Tuning a minibinder against a MATH domain

The target is a MATH domain-containing protein from a bilaterian animal, and the sequence here may be just one domain of it. The binder is a 92-residue miniprotein.

Target sequence: MGTGVEVCHELVRAGRKLVPEGLVEARPHGPAPQAQQLERSIGLKDLAMADLEQKVLEMEASTFDGVFVWKISDFSRKRQEAVAGRTPAIFSPAFYTSRYGYKMCLRAYLNGDGTGRGTHLSLFFVLMRGPHDALLRWPFNQKVTLMLLDQNNREHVIDAFRPDVTSSSFQRPVTDMNIASGCPLFCPVSKMEAKNSYVRDDAIFIKAIVDLTGL

Starting binder: MKKLTFEEAKAVIAEAIESKALSSLEAKNSENLTVILDAFPIYDGGEEYLKFSARFYKKNSNGTTDLKEHTGIIPVENFYEVAEEVAELLEQ

Folding the sequences together gives this model.
């Protein structure tokens, strides 16, 4: 039953200027080489479009003042996936200390790992290879504060550190991401999930603050 | 407490393959280095693969912990290569 879409008279008029014969018939020798080539080209363009859309979303999420609030939605599903071991870690969008500053993200284990495995939220800071690293001072030496926000605004879970500048975590990146550095025992899962204070509306909020002093 | 060595990595992987289930070892290889090796068989298209994750937790003087992770999926018959890779990373 497909909709009988009348061949548009507009296509015929456009065909006079573009491809009048394009409306008449498929080419009988055609599908293997030309049709397959076009289908491959369309598939490659679809992949490129999806990749571009993802990059736009990441750019829209980015901040450029060393402060980032990471909303982790679908918390119950992501928590279950972490408990099952299917997706143990998740990463935040990138954020920056300035428009041409350090590129950074956060890495979280909602069911913990290391000494916190099964008992804690583990939370790590990650330096990423940025397009302007040559303009920056290395090792990275800015104080980092990580927070799990209390949605009742009473008692945020906070931990802060200054980089251990001898750690490779804080050297100029040579791969897309440095070794993560942070807190395996950031917050007990029991505390995180208690009393609708940190988890609310199936979401948590993690905040990072990078001290910009000297930058 | 065991150290994670080439032989222990082989044993964890062999146990995962034999039991068809997750096998895991947590070892303290030094005062400031904890290593976790997880190995888990998976099936795809009628073939059996090994999914593994080796995680290296290095405790720093400032109280933070650095996490390096090495993961992969390989055919089960190549499991020896996983143990070699893990052992090589322990030497770094």
């Amino acid at each position: 039953m497909g909709t009988g879409v009348e061949v548009c008279h507009e296509l015929v008029r456009a065909g006079r200027k573009l491809v009048p014969e394009g409306l008449v018939e498929a080419r009988p020798h055609g599908p293997a080489p030309q049709a397959q080539q076009l289908e491959r080209s369309i598939g490659l363009k679809d992949l490129a479009m999806a990749d571009l859309e993802q990059k736009v979303l990441e750019m829209e999420a980015s901040t450029f003042d060393g402060v980032f609030v990471w909303k982790i939605s679908d918390f119950s599903r992501k928590r279950q996936e972490a408990v099952a071991g299917r997706t143990p870690a998740i990463f935040s969008p990138a954020f920056y200390t300035s428009r041409y500053g350090y590129k950074m993200c956060l890495r979280a284990y909602l069911n913990g790992d290391g000494t916190g495995r099964g008992t804690h939220l583990s939370l790590f800071f990650v330096l990423m290879r940025g397009p302007h690293d040559a303009l920056l001072r290395w090792p990275f030496n800015q104080k980092v504060t990580l927070m799990l926000l209390d949605q009742n605004n009473r008692e945020h879970v906070i931990d802060a550190f200054r980089p251990d500048v001898t750690s490779s975590s804080f050297q100029r990146p040579v791969t897309d991401m440095n070794i993560a550095s942070g807190c395996p025992l950031f917050c007990p899962v029991s505390k995180m999930e208690a009393k609708n204070s940190y988890v609310r509306d199936d979401a948590i909020f993690i905040k990072a603050i990078v001290d910009l002093t000297g930058l | 407490m065991k150290k994670l060595t080439f032989e222990e990595a082989k044993a964890v992987i062999a146990e995962a393959i034999e039991s068809k289930a997750l096998s895991s070892l947590e070892a303290k290889n030094s005062e400031n280095l904890t290593v976790i090796l997880d190995a888990f068989p998976i099936y795809d298209g009628g073939e059996e693969y090994l999914k593994f994750s080796a995680r290296f937790y290095k405790k720093n003087s400032n109280g933070t912990t650095d996490l390096k992770e090495h993961t992969g999926i390989i055919p089960v018959e190549n499991f020896y290569e996983v143990a070699e890779e893990v052992a090589e990373l322990l030497e770094q």

The site on the target is mostly loops, around strands that carry Arg107, Tyr109, Phe124 and Phe161. One loop offers Asp113, Gly114 and Arg117, another runs from Arg162 to Ser169, and a third stretches from Ile179 to Pro184. Nothing here is measured in a lab: structures and outcomes alike are computed.

The binder's fourth strand lies along the target's Ala180 and Gly182, backbone to backbone, while its second and third strands face the Asp113 loop. Each variant below is built on the current lead, the best design so far, and compared with it. Swapped residues always belong to the binder.

We begin with lysine 51 to tryptophan, in the third strand, where the lysine only grazes the target's Arg86. The variant is predicted to underperform the starting design by a wide margin, and no reliable bound arrangement emerges. A bulky ring may fit poorly here, but so faint a contact does not explain the drop.

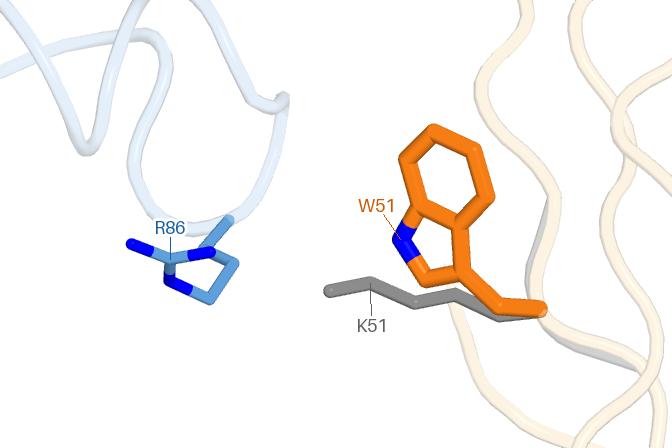
Lysine 51 to tryptophan near the target's Arg86, overlaid on the earlier pose, with the old side chain gray, the new one orange and target residues blue. These views use one predicted model apiece and draw its polar contacts as dashes; the description keeps to bonds found in a majority of the models.

The next variant combines asparagine 60 to threonine, aspartate 66 to leucine and glutamate 69 to glutamine. Asn60 brushes the target's Asp164 and Ser181, Asp66 hydrogen-bonds to its Ser167, Ser169 and Ser181, and Glu69 forms a salt bridge with its Arg107. Binding is likely much looser, with no convincing placement. Leucine cannot hydrogen-bond to serines and glutamine has no charge to offer arginine, though neither can be singled out.

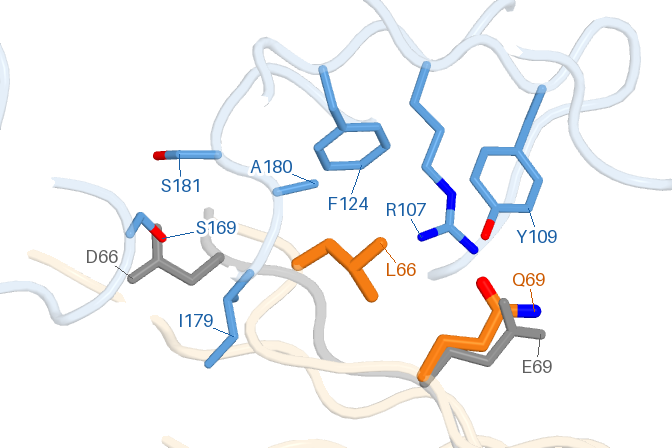
Aspartate 66 to leucine and glutamate 69 to glutamine, overlaid on the earlier pose near the target's Arg107, Ser169 and Ser181.

Now take isoleucine 36 to valine, threonine 65 to isoleucine and lysine 68 to arginine. Ile36 rests against the target's Gly114, Thr65 bonds through its backbone to Gly182 and touches Pro184, and Lys68 lies against Ile179. Together the swaps are expected to make the binder far less potent, and its position becomes uncertain. They look mild, but each reshapes a side chain that touches the target, and any could be responsible.

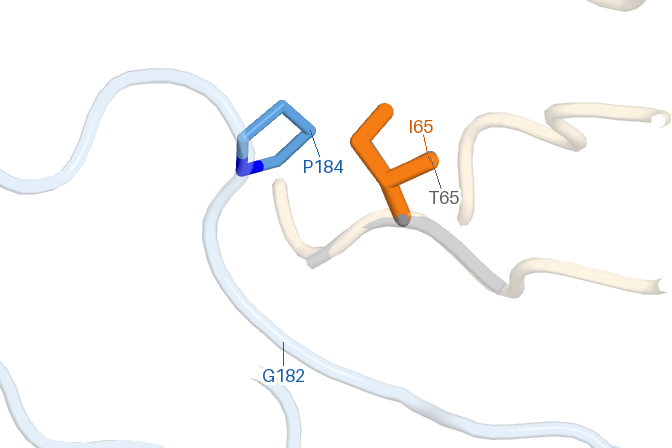
Threonine 65 to isoleucine beside the target's Gly182 and Pro184.

Threonine 65 to tryptophan changes that same fourth-strand residue, next to the target's Gly182 and Pro184, on its own. This variant is predicted to outperform the starting design by a long way and becomes the current lead. Trp65 keeps the backbone bond and the proline contact, and the binder's Thr64 now reaches Gly182 as well. Aromatic rings sit well against proline, so the broad indole probably covers this patch better than threonine can.

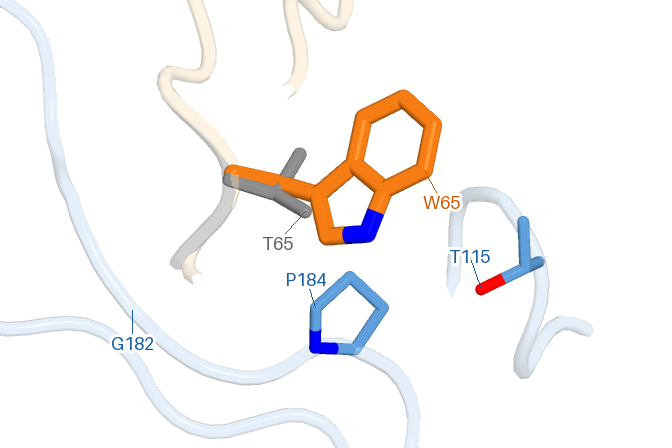
Threonine 65 to tryptophan with the target's Thr115, Gly182 and Pro184.

Aspartate 44 to tyrosine alters a second-strand residue with no lasting target contact. Binding is likely on par with the current lead, which stays in place. The tyrosine finds no steady partner either, which may be why losing a charge and adding a ring matters so little.

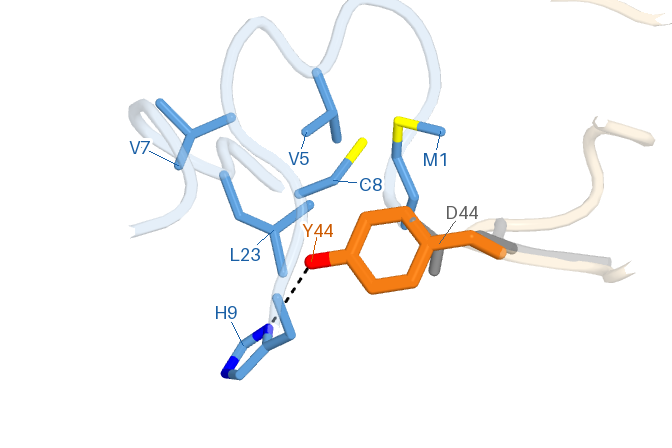
Aspartate 44 to tyrosine, with the old binder overlaid on the new pose and the target's Met1, Val5, Val7, Cys8, His9 and Leu23 drawn.

Lysine 68 to alanine shortens the fourth-strand side chain that lies against the target's Ile179. The binder is predicted to be much less potent, and it no longer settles into a dependable pose. Lysine has a long hydrocarbon stem beneath its charge, and that stem plausibly covers the isoleucine in a way a methyl group cannot.

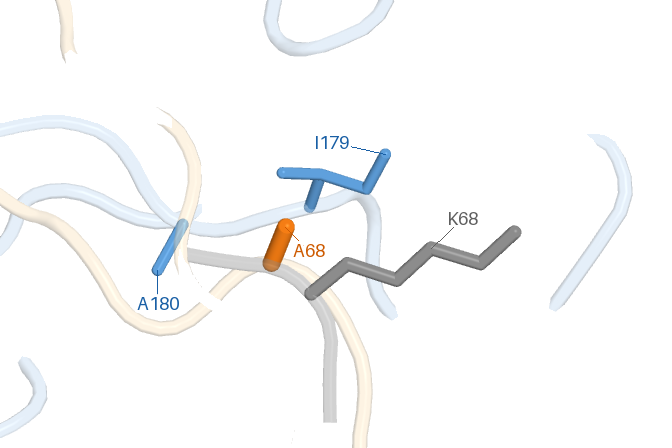
Lysine 68 to alanine, overlaid on the earlier pose near the target's Ile179 and Ala180.

Another variant joins asparagine 60 to tyrosine, threonine 64 to glutamine and lysine 68 to tryptophan. In the current lead, Asn60 touches the target's Asp164, Thr64 meets Phe161 and Gly182, and Lys68 covers Ile179. The prediction puts this set far behind, without a trustworthy complex. All the new side chains are larger, so crowding is possible, but the cause cannot be pinned on one.

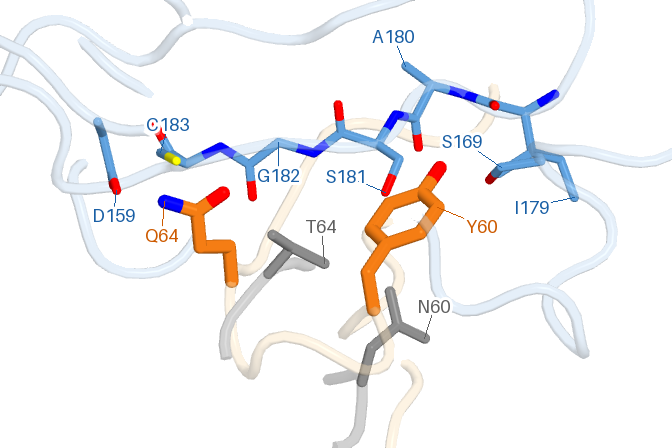
Asparagine 60 to tyrosine and threonine 64 to glutamine, overlaid on the earlier pose near target residues including Asp159, Ser181 and Gly182.

Arginine 55 to isoleucine falls in the third strand. The arginine leans on the target's Asp113 and forms a salt bridge with it, while also sitting near the like-charged Arg117. Modelled binding is far looser, with no clear docking position. The pairing with Asp113 seems to be worth more than any relief from repulsion, and a short, branched hydrocarbon cannot replace it.

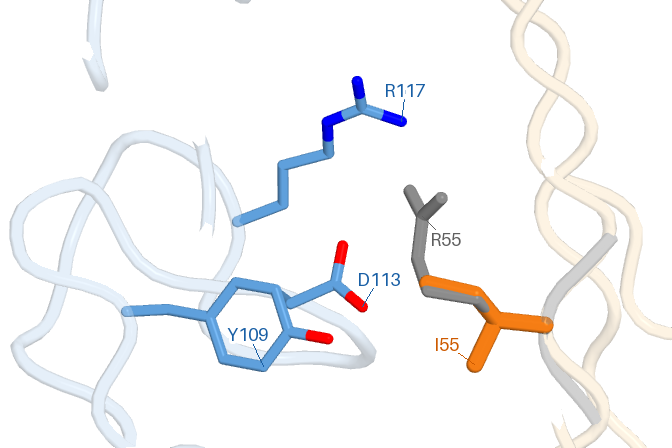
Arginine 55 to isoleucine, overlaid on the earlier pose with the target's Tyr109, Asp113 and Arg117.

Serine 19 to lysine sits in the first helix, where the serine makes no steady contact with the target. The swap leaves predicted potency about where it was, and it is not kept. The lysine also stays clear of the target, so its charge presumably has little to act on.

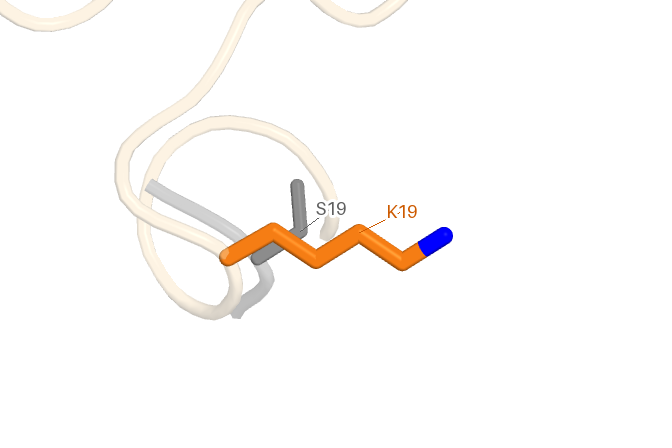
Serine 19 to lysine, with no target residue near enough to draw.

Next come glutamate 26 to aspartate, arginine 55 to glutamine and tyrosine 57 to histidine. Glu26 has no regular target partner, Arg55 pairs with the target's Asp113, and Tyr57 hydrogen-bonds to that aspartate while nestling against it, Gly114 and Phe124. The variant is predicted to fall well short of the current lead and cannot be placed with confidence. Losing the charge at 55 again is a reasonable suspect, though the other swaps may contribute.

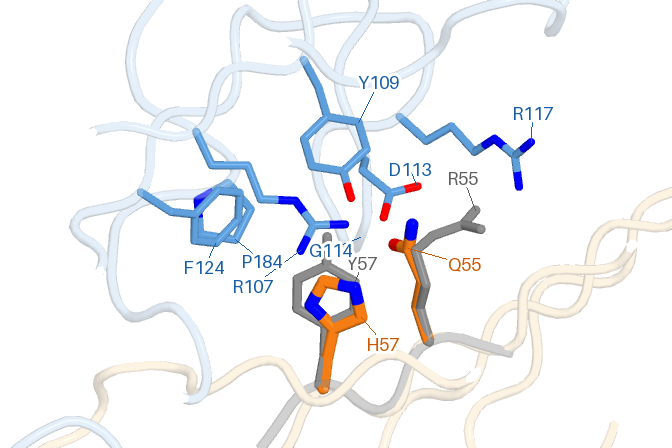
Arginine 55 to glutamine and tyrosine 57 to histidine, overlaid on the earlier pose around the target's Asp113, Gly114, Arg117 and Phe124.

Aspartate 38 to glutamate lengthens a second-strand side chain that forms a salt bridge with the target's Arg117. Binding is likely looser. The bridge survives and the binder's Ile36 gains contact with Arg117, but its Leu67 loses touch with the target's Phe124. The extra carbon may nudge the binder out of its best fit, suggesting that reach matters along with charge.

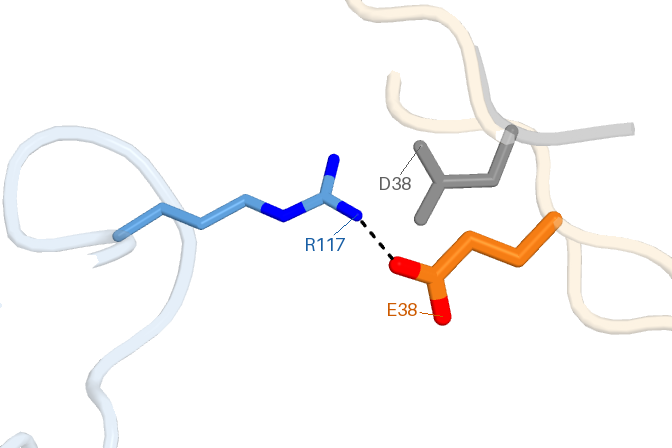
Aspartate 38 to glutamate beside the target's Arg117.

Consider serine 24 to aspartate, tyrosine 57 to histidine and aspartate 66 to threonine. In the current lead, Ser24 hydrogen-bonds to the target's Arg117, Tyr57 sits among Asp113, Gly114 and Phe124, and Asp66 bonds to the serine cluster. These swaps are expected to make the binder less potent.

The pose shifts, and the binder's Thr34, Ile36 and Arg55 pick up the target's Gly114, Arg117 and Tyr109, respectively. His57 keeps the tyrosine's contacts and adds a bond to the Gly114 backbone. However, Asp24 loses Arg117 and Thr66 only skims the serines. Those missing hydrogen bonds probably outweigh the gains.

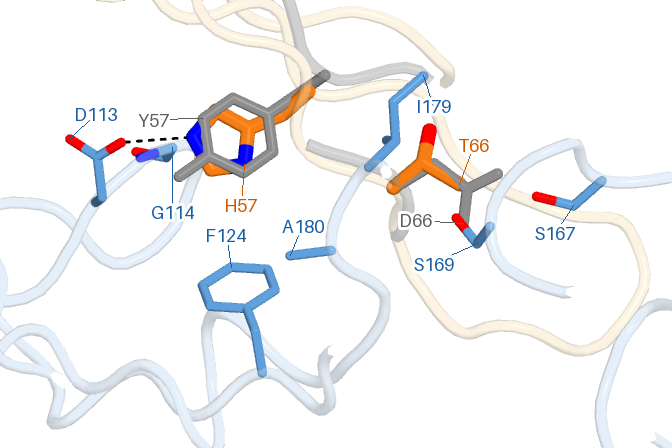
Tyrosine 57 to histidine and aspartate 66 to threonine with the target's Asp113, Gly114, Phe124, Ser167 and Ser169.

Aspartate 38 to lysine arrives with leucine 67 to valine and glutamate 69 to glycine. The acids pair with the target's Arg117 and Arg107, while Leu67 lies against Arg107, Tyr109 and Phe124 and bonds to the Ala180 backbone. The variant is predicted to trail the current lead badly, with no credible bound structure. It removes both salt bridges, brings a positive charge toward Arg117 and shrinks a hydrophobic contact, any of which could hurt.

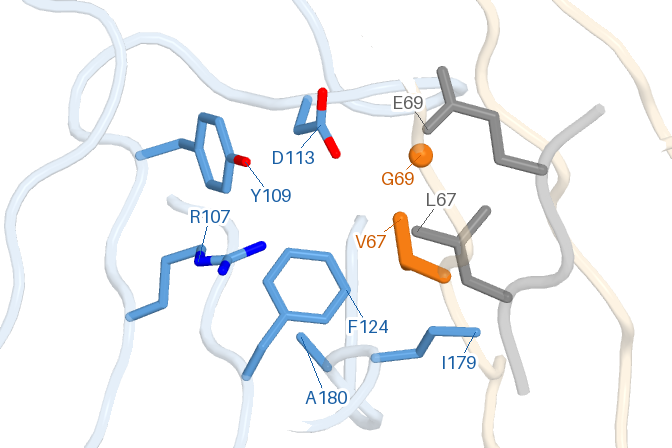
Leucine 67 to valine and glutamate 69 to glycine near the target's Arg107, Tyr109 and Phe124.

Glutamate 69 to glutamine, now alone, neutralizes the fourth-strand partner of the target's Arg107. The computed result is looser binding. Gln69 hydrogen-bonds to the target's Tyr109 instead, apparently a poor trade for a salt bridge. The drop is smaller than when this swap came with changes at 60 and 66, hinting that those did harm too, although the lead was different then.

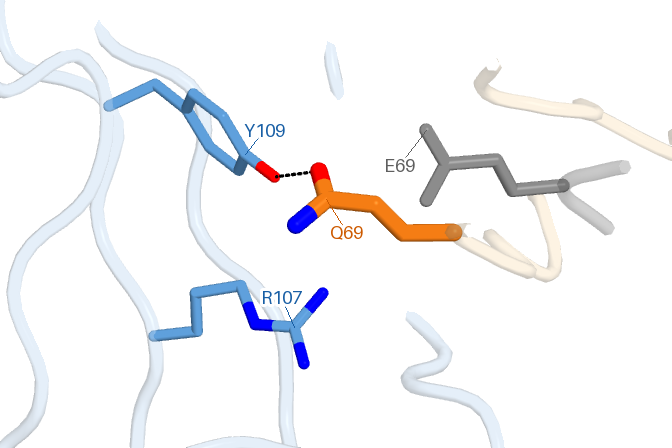
Glutamate 69 to glutamine with the target's Arg107 and Tyr109.

Lysine 68 to tyrosine puts a ring where the lysine meets the target's Ile179. Predicted potency falls sharply, and no well-defined pose remains. Since alanine also fares poorly alone, as do the sets containing arginine or tryptophan, this spot may need lysine's particular mix of length, slimness and charge.

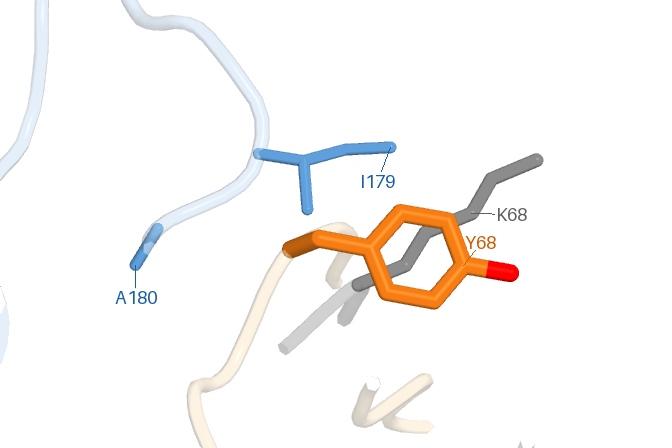
Lysine 68 to tyrosine, overlaid on the earlier pose near the target's Ile179 and Ala180.

A further variant brings together leucine 22 to valine, aspartate 44 to tyrosine and leucine 67 to methionine. Leu22, in a loop, and Asp44 have no steady target contacts, while Leu67 touches the target's Arg107, Tyr109 and Phe124. It is predicted to outperform the current lead and takes its place, with all three swaps carried forward.

The pose shifts. Val22 meets the target's Gly85, the binder's Lys20 backbone and Phe40 engage Arg86, and its Ile36 reaches Arg117. Met67 keeps Arg107 and the Ala180 backbone bond but leaves the aromatic pair. Tyr44 still has no partner and made little difference alone. The wider footprint may explain the gain, but no single swap can claim it.

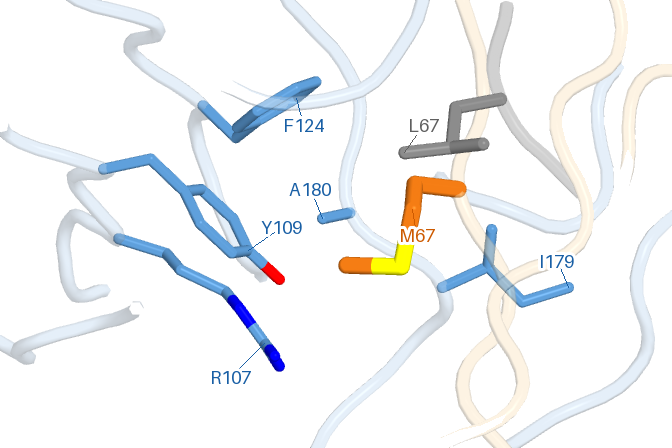
Leucine 67 to methionine with the target's Arg107, Tyr109, Phe124, Ile179 and Ala180.

Then come alanine 21 to lysine, leucine 33 to proline and glutamate 88 to lysine. Ala21, in a loop, just brushes the target's Arg86, while Leu33 in the second strand and Glu88 in the second helix make no steady contact. Binding is likely looser, so the current lead stands. The pose moves, with Pro33 touching the target's Gly114 and Thr115, Lys21 only grazing Arg86, and Lys88 still unengaged. Proline may distort the strand, or Lys21 may repel Arg86, but the contacts do not settle it.

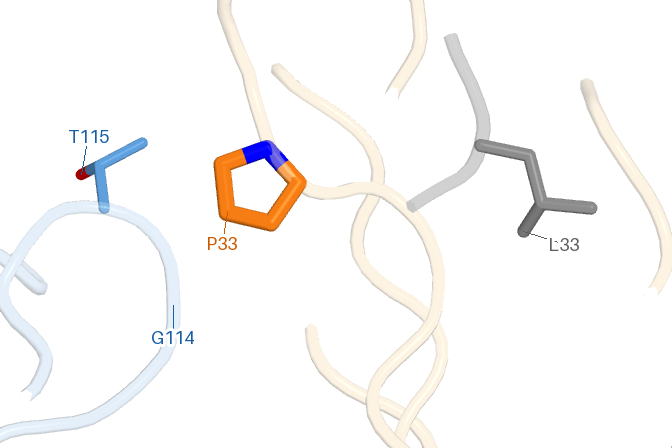
Leucine 33 to proline near the target's Gly114 and Thr115, with the old binder overlaid on the new pose.

The best design overall carries leucine 22 to valine, aspartate 44 to tyrosine, threonine 65 to tryptophan and leucine 67 to methionine. It is predicted to bind far better than the start, with a confidently modelled interface.

Final binder: MKKLTFEEAKAVIAEAIESKAVSSLEAKNSENLTVILDAFPIYYGGEEYLKFSARFYKKNSNGTWDMKEHTGIIPVENFYEVAEEVAELLEQ

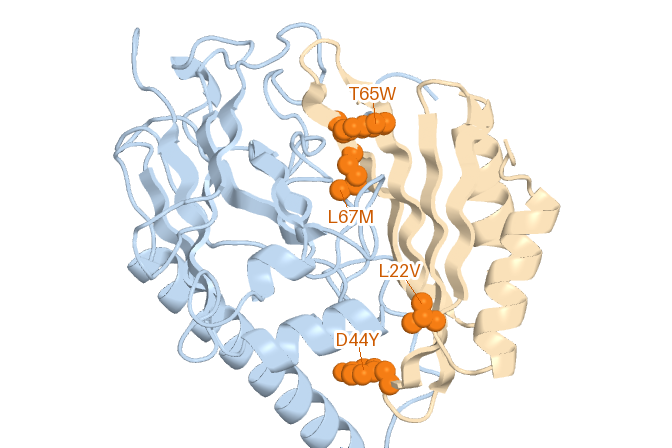
The whole final complex, with the target pale blue, the binder pale orange and the side chains that differ from the start as orange spheres.

For this target, the predictions favor a binder strand that pairs with the backbone of Ala180 and Gly182. Along it, they favor tryptophan at 65 against the target's Pro184, aspartate at 66 for the serine cluster, leucine or methionine at 67 beside Arg107, lysine at 68 over Ile179, and glutamate at 69 to pair with Arg107. The evidence at 66 and 67 comes only from combined swaps.

On the neighboring strands, they favor arginine at 55 for the target's Asp113, a hydrogen-bonding ring such as tyrosine at 57, and the short acid aspartate at 38 for Arg117. Added contact with the target's Gly85 and Arg86 may help too. The changes to avoid, by these predictions, are removing the salt bridges, lengthening Asp38, replacing Lys68 with something tiny or aromatic, and putting tryptophan at 51.